# Minibinder substitutions against a bacterial four helix bundle protein

The target was a bacterial four helix bundle protein: MNNLVLNSKYPLEERTAKFGEDIIRFCSGLSLNTITQPVVNQLIRSGTGIGANYMEANGGSSRKDFQNKIYICKKETQETKHWLRMMKVCFPERLDTIEKLWAEAQELTLIFSKIVSTLKNGKELVKTSN

The starting binder was: MSEEEVEEARRLARELLRSPGVSQKEKNRIYVLVAYFDWAMENRGRPGVDPSYVFRELRAFLERLAREQ

The two are predicted to dock like this:
Amino acid sequence: MNNLVLNSKYPLEERTAKFGEDIIRFCSGLSLNTITQPVVNQLIRSGTGIGANYMEANGGSSRKDFQNKIYICKKETQETKHWLRMMKVCFPERLDTIEKLWAEAQELTLIFSKIVSTLKNGKELVKTSN
Amino acid sequence: MSEEEVEEARRLARELLRSPGVSQKEKNRIYVLVAYFDWAMENRGRPGVDPSYVFRELRAFLERLAREQ
Repeated sequence: MNNLVLNSKYPLEERTAKFGEDIIRFCSGLSLNTITQPVVNQLIRSGTGIGANYMEANGGSSRKDFQNKIYICKKETQETKHWLRMMKVCFPERLDTIEKLWAEAQELTLIFSKIVSTLKNGKELVKTSN
Repeated sequence: MSEEEVEEARRLARELLRSPGVSQKEKNRIYVLVAYFDWAMENRGRPGVDPSYVFRELRAFLERLAREQ
């Protein structure tokens, strides 16, 4: 997928949705067996879960519920990186695509980490331009 | 975008976060847009990272909220 390049041209909602779509599209092309099926299932759940939890967070109104849902989003990005590492063993012939998906999962980890930090103590809002 | 424009947007964001006329859902959105912009700025120069796009989204949202006050 040539559109797996890091790109901040999308609002975060769309970016997380596109990541989930890329995971589904990638997994749909795989030949599975008894060993690889559970790993692929976990990758699909965690990878699509990022956007699903983010959409739930945006639908909620309380600050605490929002913070909890953003924490879940961050945790799903970290879990997705783990399953992508497992995928390198399962499908070594797909390494190039797996690495591109891993890079996007890492960027989403960093973005959700920044949101968590901003929500917890407001330190990004007290930070001024230098 | 200029440093002055960024500083003005950050000031507006802080004002709106303190405003009783801005709902918690809207405040949550401000936090996300500010964080996303900060990420883009910290990573500018990398392929595919466009802080100007993220900034325009942030500023448009802040200006809309300000008009509604």

All structures and outcomes here were computed, and none was measured in an experiment.

## V32L and R46H

Binder Val32, in helix 2, lay against target Phe66 and Ile115, while loop residue Arg46 formed a salt bridge with target Glu107. Together, V32L and R46H tended to worsen predicted binding. Leu32 exchanged target Ile115 for Tyr54, and His46 found no lasting partner. Losing the charge pair was a plausible cause.

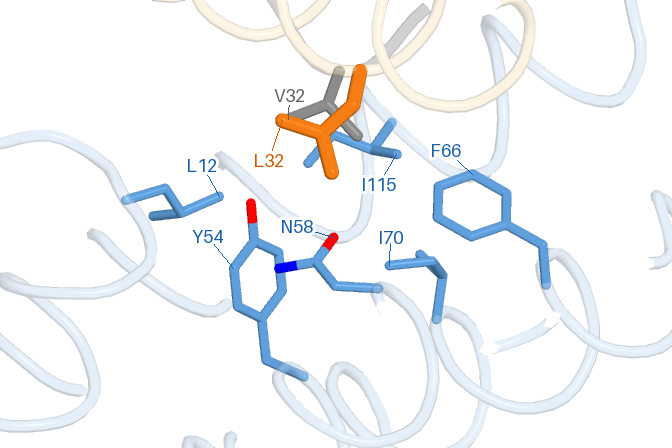
V32L near target Tyr54, Phe66 and Ile115, with the old side chain gray, the new one orange and target residues blue. Throughout, dashed lines are the polar contacts of just the one model drawn; the text counts only contacts that most of the models share.

## R14Y and A40L

Binder Arg14, in helix 1, touched target Leu125 and hydrogen-bonded to its backbone; Ala40, in helix 2, had no stable contact. R14Y with A40L probably left the modelled binder holding more tightly, and this became the working design. Tyr14 met target Val126 and Leu40 reached target Ser8. Either new contact may have helped.

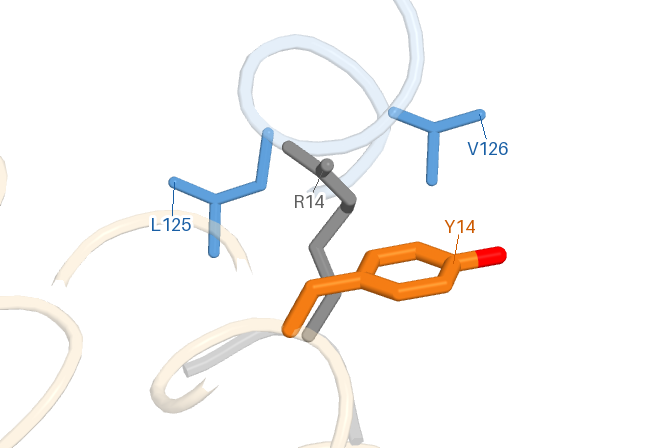
R14Y beside target Leu125 and Val126.

## L17Y and L40N

Binder Leu17, in helix 1, rested on target Leu125, and Leu40 on target Ser8. L17Y with L40N seemed to diminish predicted affinity greatly, and both were discarded. Tyr17 met target Lys123 instead, while Asn40 disengaged, suggesting that neither replaced the packing of its leucine.

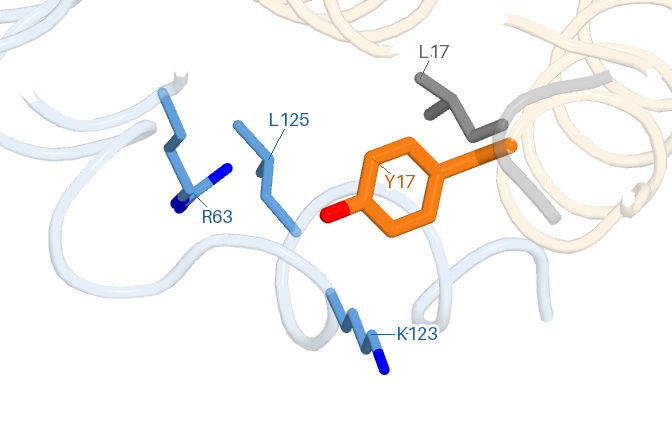
L17Y near target Arg63, Lys123 and Leu125.

## Y36A and Y53E

Binder Tyr36, in helix 2, contacted target Leu12 and Ile111 and hydrogen-bonded to Arg15. Binder Tyr53, in helix 3, covered target Lys9, Tyr10 and Pro11. Y36A with Y53E worsened predicted binding sharply and was dropped. The binder could no longer be placed reliably, perhaps because both aromatic rings were gone.

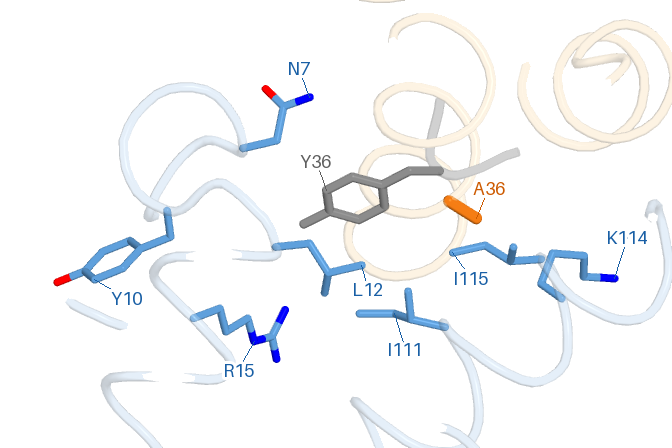
Y36A with target Leu12, Arg15 and Ile111.

## A35G and W39Y

In helix 2, binder Ala35 touched target Lys114, Ile115 and Thr118, while binder Trp39 lay across target Glu107, Leu110, Ile111 and Lys114. A35G with W39Y probably tightened modelled binding, and both entered the working design. Gly35 only grazed its neighbours. Tyr39 kept most of the packing and hydrogen-bonded to target Glu107, so a hydroxyl facing that carboxylate may have contributed.

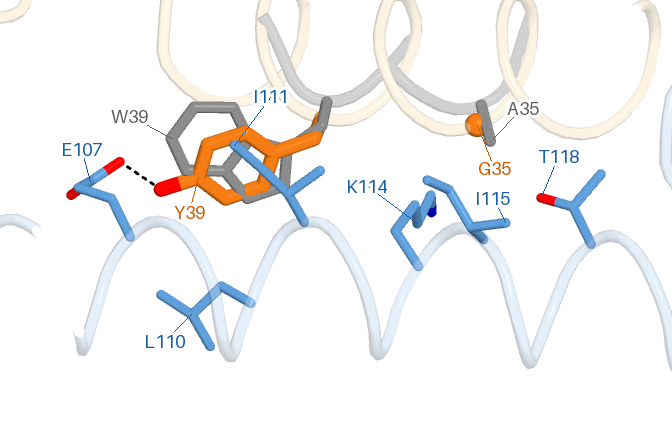
W39Y and A35G along target Glu107, Ile111, Lys114 and Thr118.

## L17Y and K25R

Binder Leu17 now had no persistent contact, and Lys25, in helix 2, brushed target Asn58. L17Y with K25R appeared to cut predicted affinity severely and was not kept. Tyr17 reached target Leu125 and Arg25 hydrogen-bonded to the target Asn58 backbone, gains that did not explain the result. Suspicion fell on L17Y, shared with an earlier large decline but never tested alone.

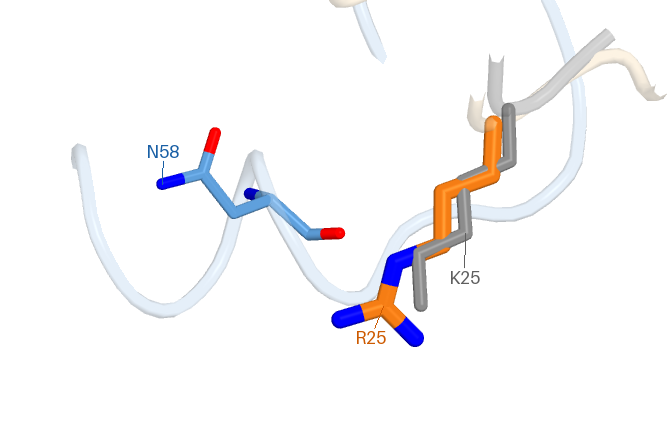
K25R beside target Asn58.

## Y36M and Y39L

Besides packing, binder Tyr36 hydrogen-bonded to target Arg15 and the Tyr10 backbone, and binder Tyr39 to target Glu107. Y36M with Y39L made computed binding far worse, so the tyrosines stayed. Met36 retained only target Leu12, whereas Leu39 preserved its position's packing. The tyrosines' hydrogen bonds vanished, as did the binder loop's bonds to target Ser8. Hydrophobic bulk alone apparently did not suffice.

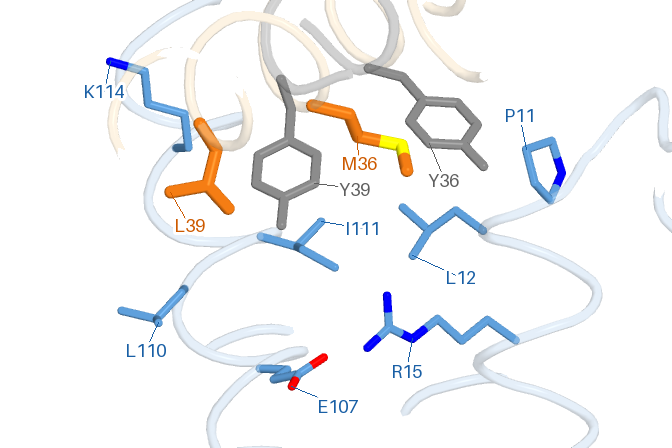
Y39L and Y36M near target Leu12, Arg15, Glu107 and Ile111.

## N28R and G35A

Binder Asn28, in helix 2, sat against target Phe66, and Gly35 skimmed target Lys114, Ile115 and Thr118. N28R with G35A probably left the modelled binder holding much less tightly, and neither was retained. Arg28 still met target Phe66 and Ala35 packed more closely, but binder Gln24 lost target Arg63. A long cationic side chain may have fitted poorly near that arginine.

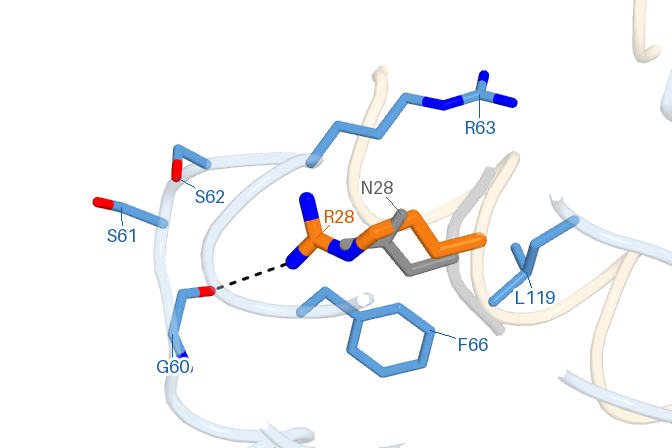
N28R among target Ser61, Arg63 and Phe66.

## Y14R, L40Q and P47E

Binder Tyr14 lay on target Leu125 and Val126. Binder Leu40 grazed target Ser8 and Arg15, and loop residue Pro47 brushed target Leu4. Y14R, L40Q and P47E seemed to enhance predicted affinity and joined the working design. Arg14 and Gln40 kept the same neighbours, while Glu47 had no regular partner. These contacts gave no clear explanation, although elsewhere binder Tyr31 gained target Leu125 and binder Glu57 gained target Pro11.

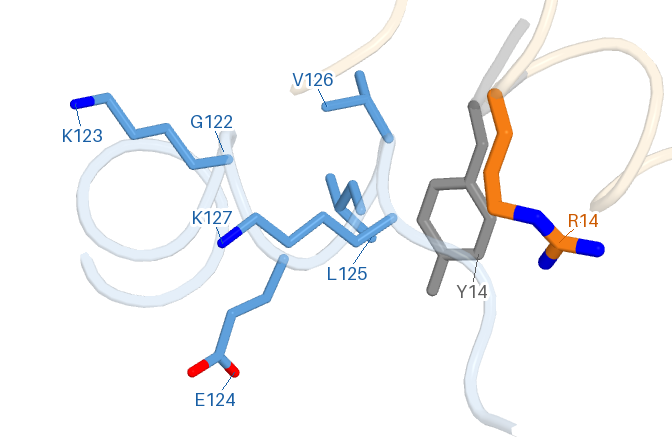
Y14R near target Leu125 and Val126.

## V32G, Q40L and V49Y

Binder Val32 contacted target Phe66 and Ile115; binder Gln40 and loop residue Val49 just reached target Ser8. V32G, Q40L and V49Y tended to worsen predicted binding and were set aside. Leu40 settled on target Ser8 and Tyr49 hydrogen-bonded to target Glu107, but Gly32 hardly reached its neighbours. Emptying that hydrophobic site possibly outweighed the additions.

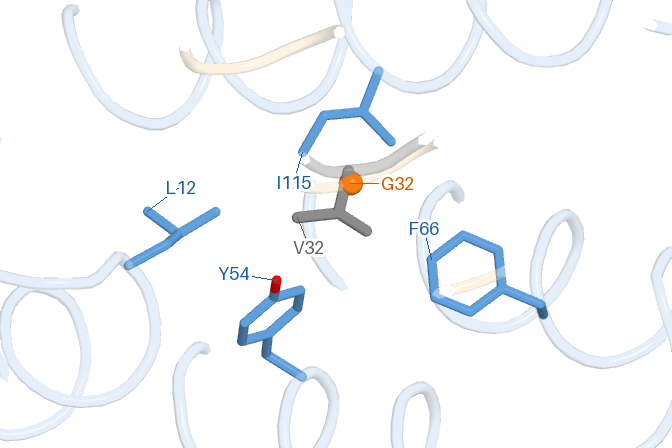
V32G facing target Phe66 and Ile115.

## R18V, N28L and D38Y

Binder Arg18, in helix 1, touched target Val126, and Asp38, in helix 2, touched target Lys114. Binder Asn28 hydrogen-bonded to the target Ser61 backbone. R18V, N28L and D38Y probably loosened modelled binding greatly and were rejected. Val18 disengaged, Tyr38 moved to target Leu125, and Leu28 met target Arg63 and Phe66. The Ser61 bond disappeared along with binder Tyr31's bond to target Arg63, suggesting a disrupted polar network.

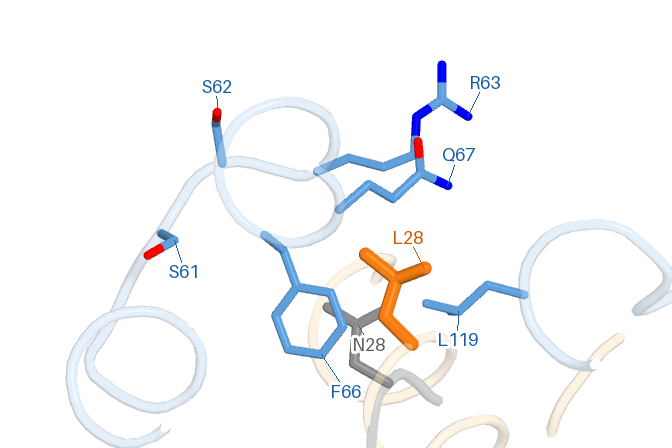
N28L near target Ser61, Arg63 and Phe66.

## R18Y and N28W

This step again replaced binder Arg18, on target Val126, and binder Asn28, at target Ser61 and Phe66. R18Y with N28W seemed to diminish predicted affinity, leaving the working design unchanged. Tyr18 shifted to target Lys123, and Trp28 spread over target Ser62, Arg63 and Phe66. The same hydrogen bonds were lost, and extra bulk apparently could not compensate.

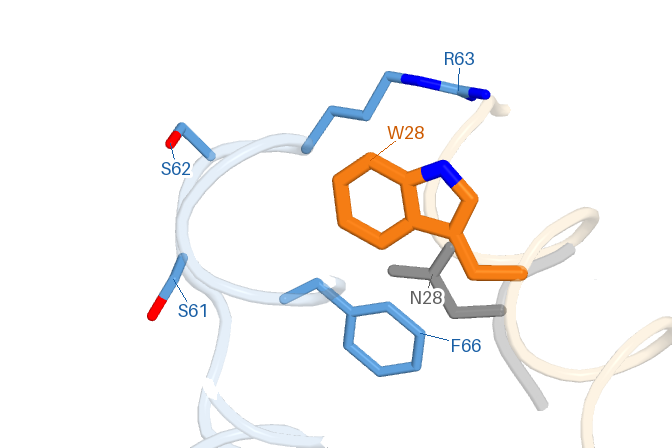
N28W beside target Ser61, Ser62, Arg63 and Phe66.

## Y39F and E42D

Binder Tyr39 hydrogen-bonded to target Glu107, and Glu42, in helix 2, paired with target Lys114. Y39F with E42D tended to weaken computed binding and was dropped. Asp42 kept the salt bridge and added one with target Lys127. Phe39 still packed but lacked the hydroxyl, making its missing hydrogen bond the likelier cause.

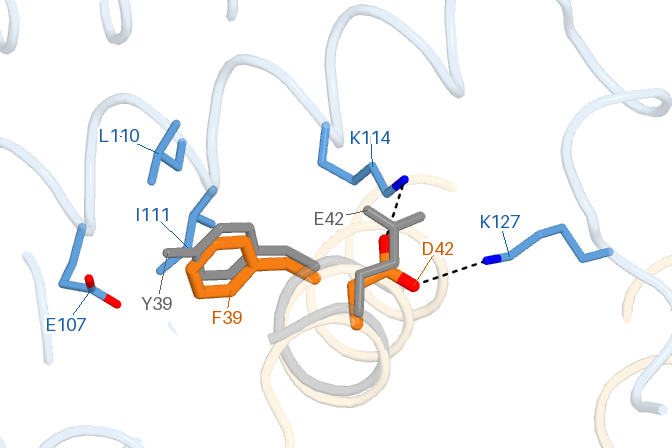
Y39F and E42D near target Glu107, Lys114 and Lys127.

## V32T, Y39F and Y53E

Binder Val32 touched target Phe66 and Ile115, Tyr39 bonded to target Glu107, and Tyr53 lay on target Ser8 and Lys9. V32T, Y39F and Y53E probably left modelled binding far looser, and none was kept. Thr32 shifted to target Tyr54, Phe39 lost the hydrogen bond, and Glu53 retained only target Lys9. These losses may have compounded.

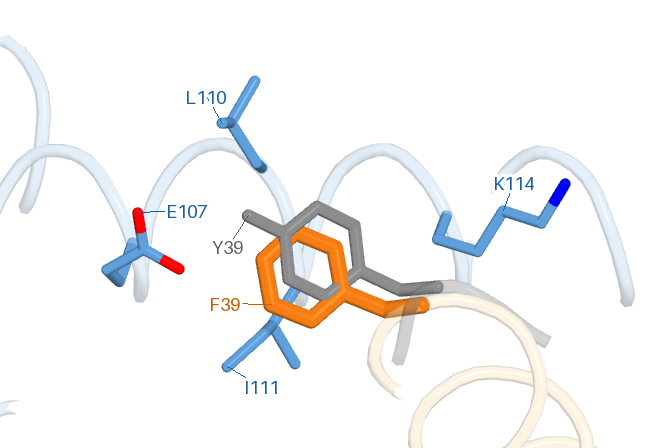
Y39F beside target Glu107, Leu110, Ile111 and Lys114.

## G35A, Y36A and Y39F

Binder Gly35 lightly touched the target, while Tyr36 and Tyr39 both contacted target Ile111 and supplied hydrogen bonds. G35A, Y36A and Y39F seemed to reduce predicted affinity drastically and were discarded. No reliable bound arrangement emerged, as in the earlier step containing Y36A, which suggested that Tyr36 was an anchor.

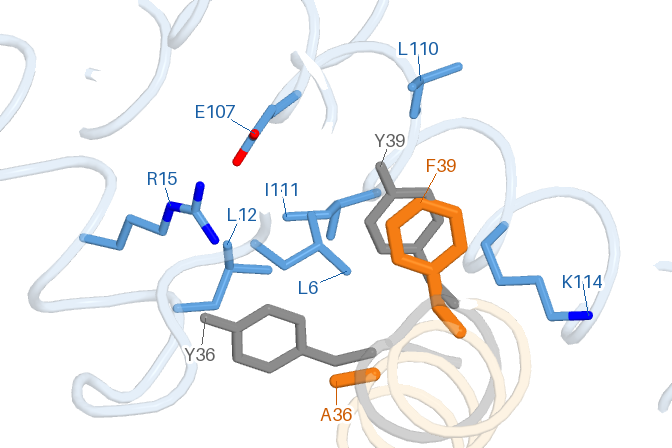
Y39F and Y36A with target Leu12, Arg15, Glu107 and Ile111.

## G35A and Y53H

Binder Gly35 skimmed target Lys114, Ile115 and Thr118, and binder Tyr53 covered target Ser8 and Lys9. G35A with Y53H tended to leave predicted binding alone, and the working design stood. Ala35 made fuller contact, while His53 kept only target Lys9. This apparent tolerance of alanine pointed to N28R in the earlier pairing with G35A.

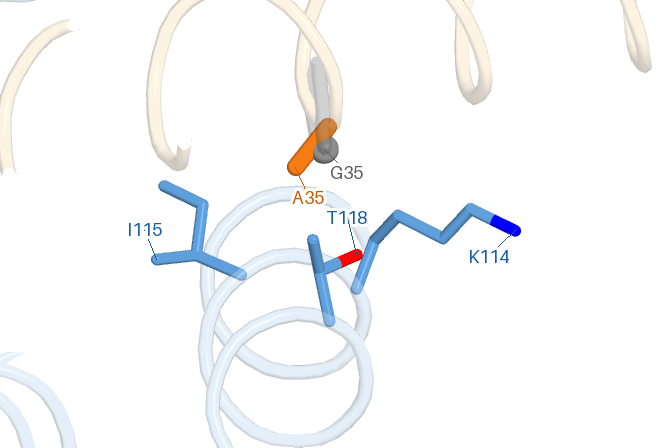
G35A facing target Lys114, Ile115 and Thr118.

## V32T, Q40M and Y53H

Binder Val32 rested on target Phe66 and Ile115, Gln40 grazed target Ser8 and Arg15, and Tyr53 touched target Ser8 and Lys9. V32T, Q40M and Y53H probably left modelled binding about as tight and were not adopted. Thr32, Met40 and His53 met target Tyr54, Ser8 and Lys9, respectively. Threonine's valine-like shape and histidine's ring may have preserved enough packing.

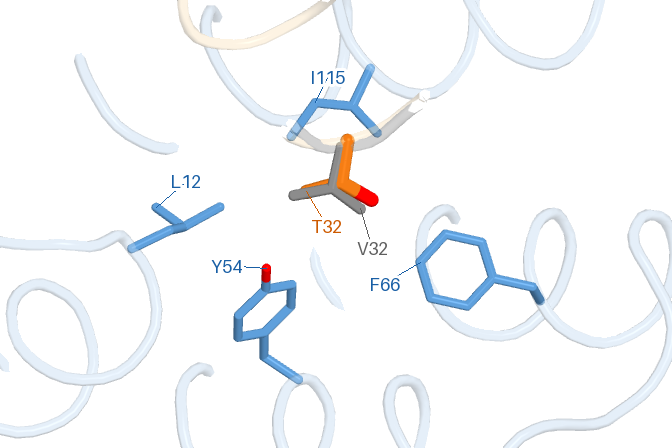
V32T among target Leu12, Tyr54, Phe66 and Ile115.

## Y39F, G48K and E57D

Binder Tyr39 hydrogen-bonded to target Glu107, and the backbone of loop residue Gly48 to target Ser8. Binder Glu57, in helix 3, touched target Pro11. Y39F, G48K and E57D seemed to lower predicted affinity and were left out. Lys48 kept the backbone bond and reached target Val5, but Asp57 nearly lost its contact and Phe39 lost its hydrogen bond. The missing hydroxyl was again a suspect.

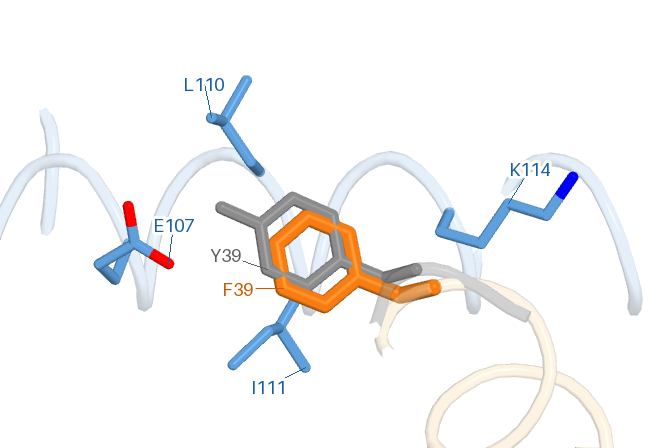
Y39F near target Glu107 and Ile111.

## The resulting design

The best design came from the Y14R, L40Q and P47E step and was predicted to bind far better than the start. Its net substitutions were A35G, W39Y, A40Q and P47E: MSEEEVEEARRLARELLRSPGVSQKEKNRIYVLVGYFDYQMENRGREGVDPSYVFRELRAFLERLAREQ

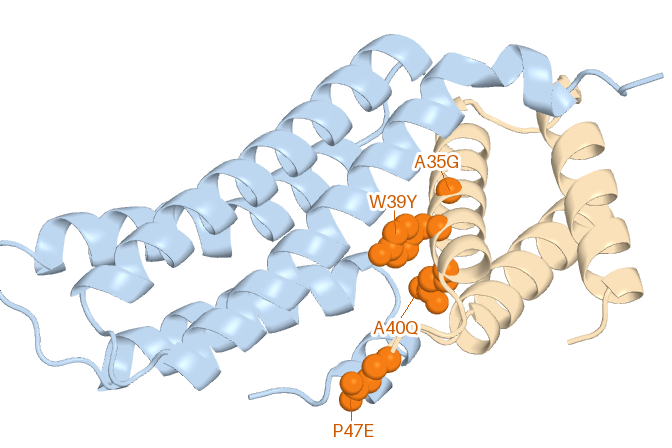
The final complex, with the target pale blue, the binder pale orange and side chains that differ from the start as orange spheres.

## What the predictions favored

Binder helix 2 carried most of the interface, and the predictions favored tyrosines that combined packing with hydrogen bonding. Tyr36 served target Leu12, Ile111 and Arg15, while Tyr39 bonded to target Glu107. Tyr31, never substituted, played a similar part at target Arg63.

They also favored a small polar asparagine at binder position 28, a valine-sized side chain at 32, an aromatic ring at 53, and salt bridges from positions 42 and 46 to target Lys114 and Glu107. Binder position 35 appeared to accept glycine or alanine, and position 40 several side chains.

Because substitutions always came in groups, individual effects remained inferences. With that caution, the predictions argued against removing the binder's Tyr36 ring or Tyr39 hydroxyl, and against tyrosine at 17, bulkier residues at 28, glycine at 32 and glutamate at 53.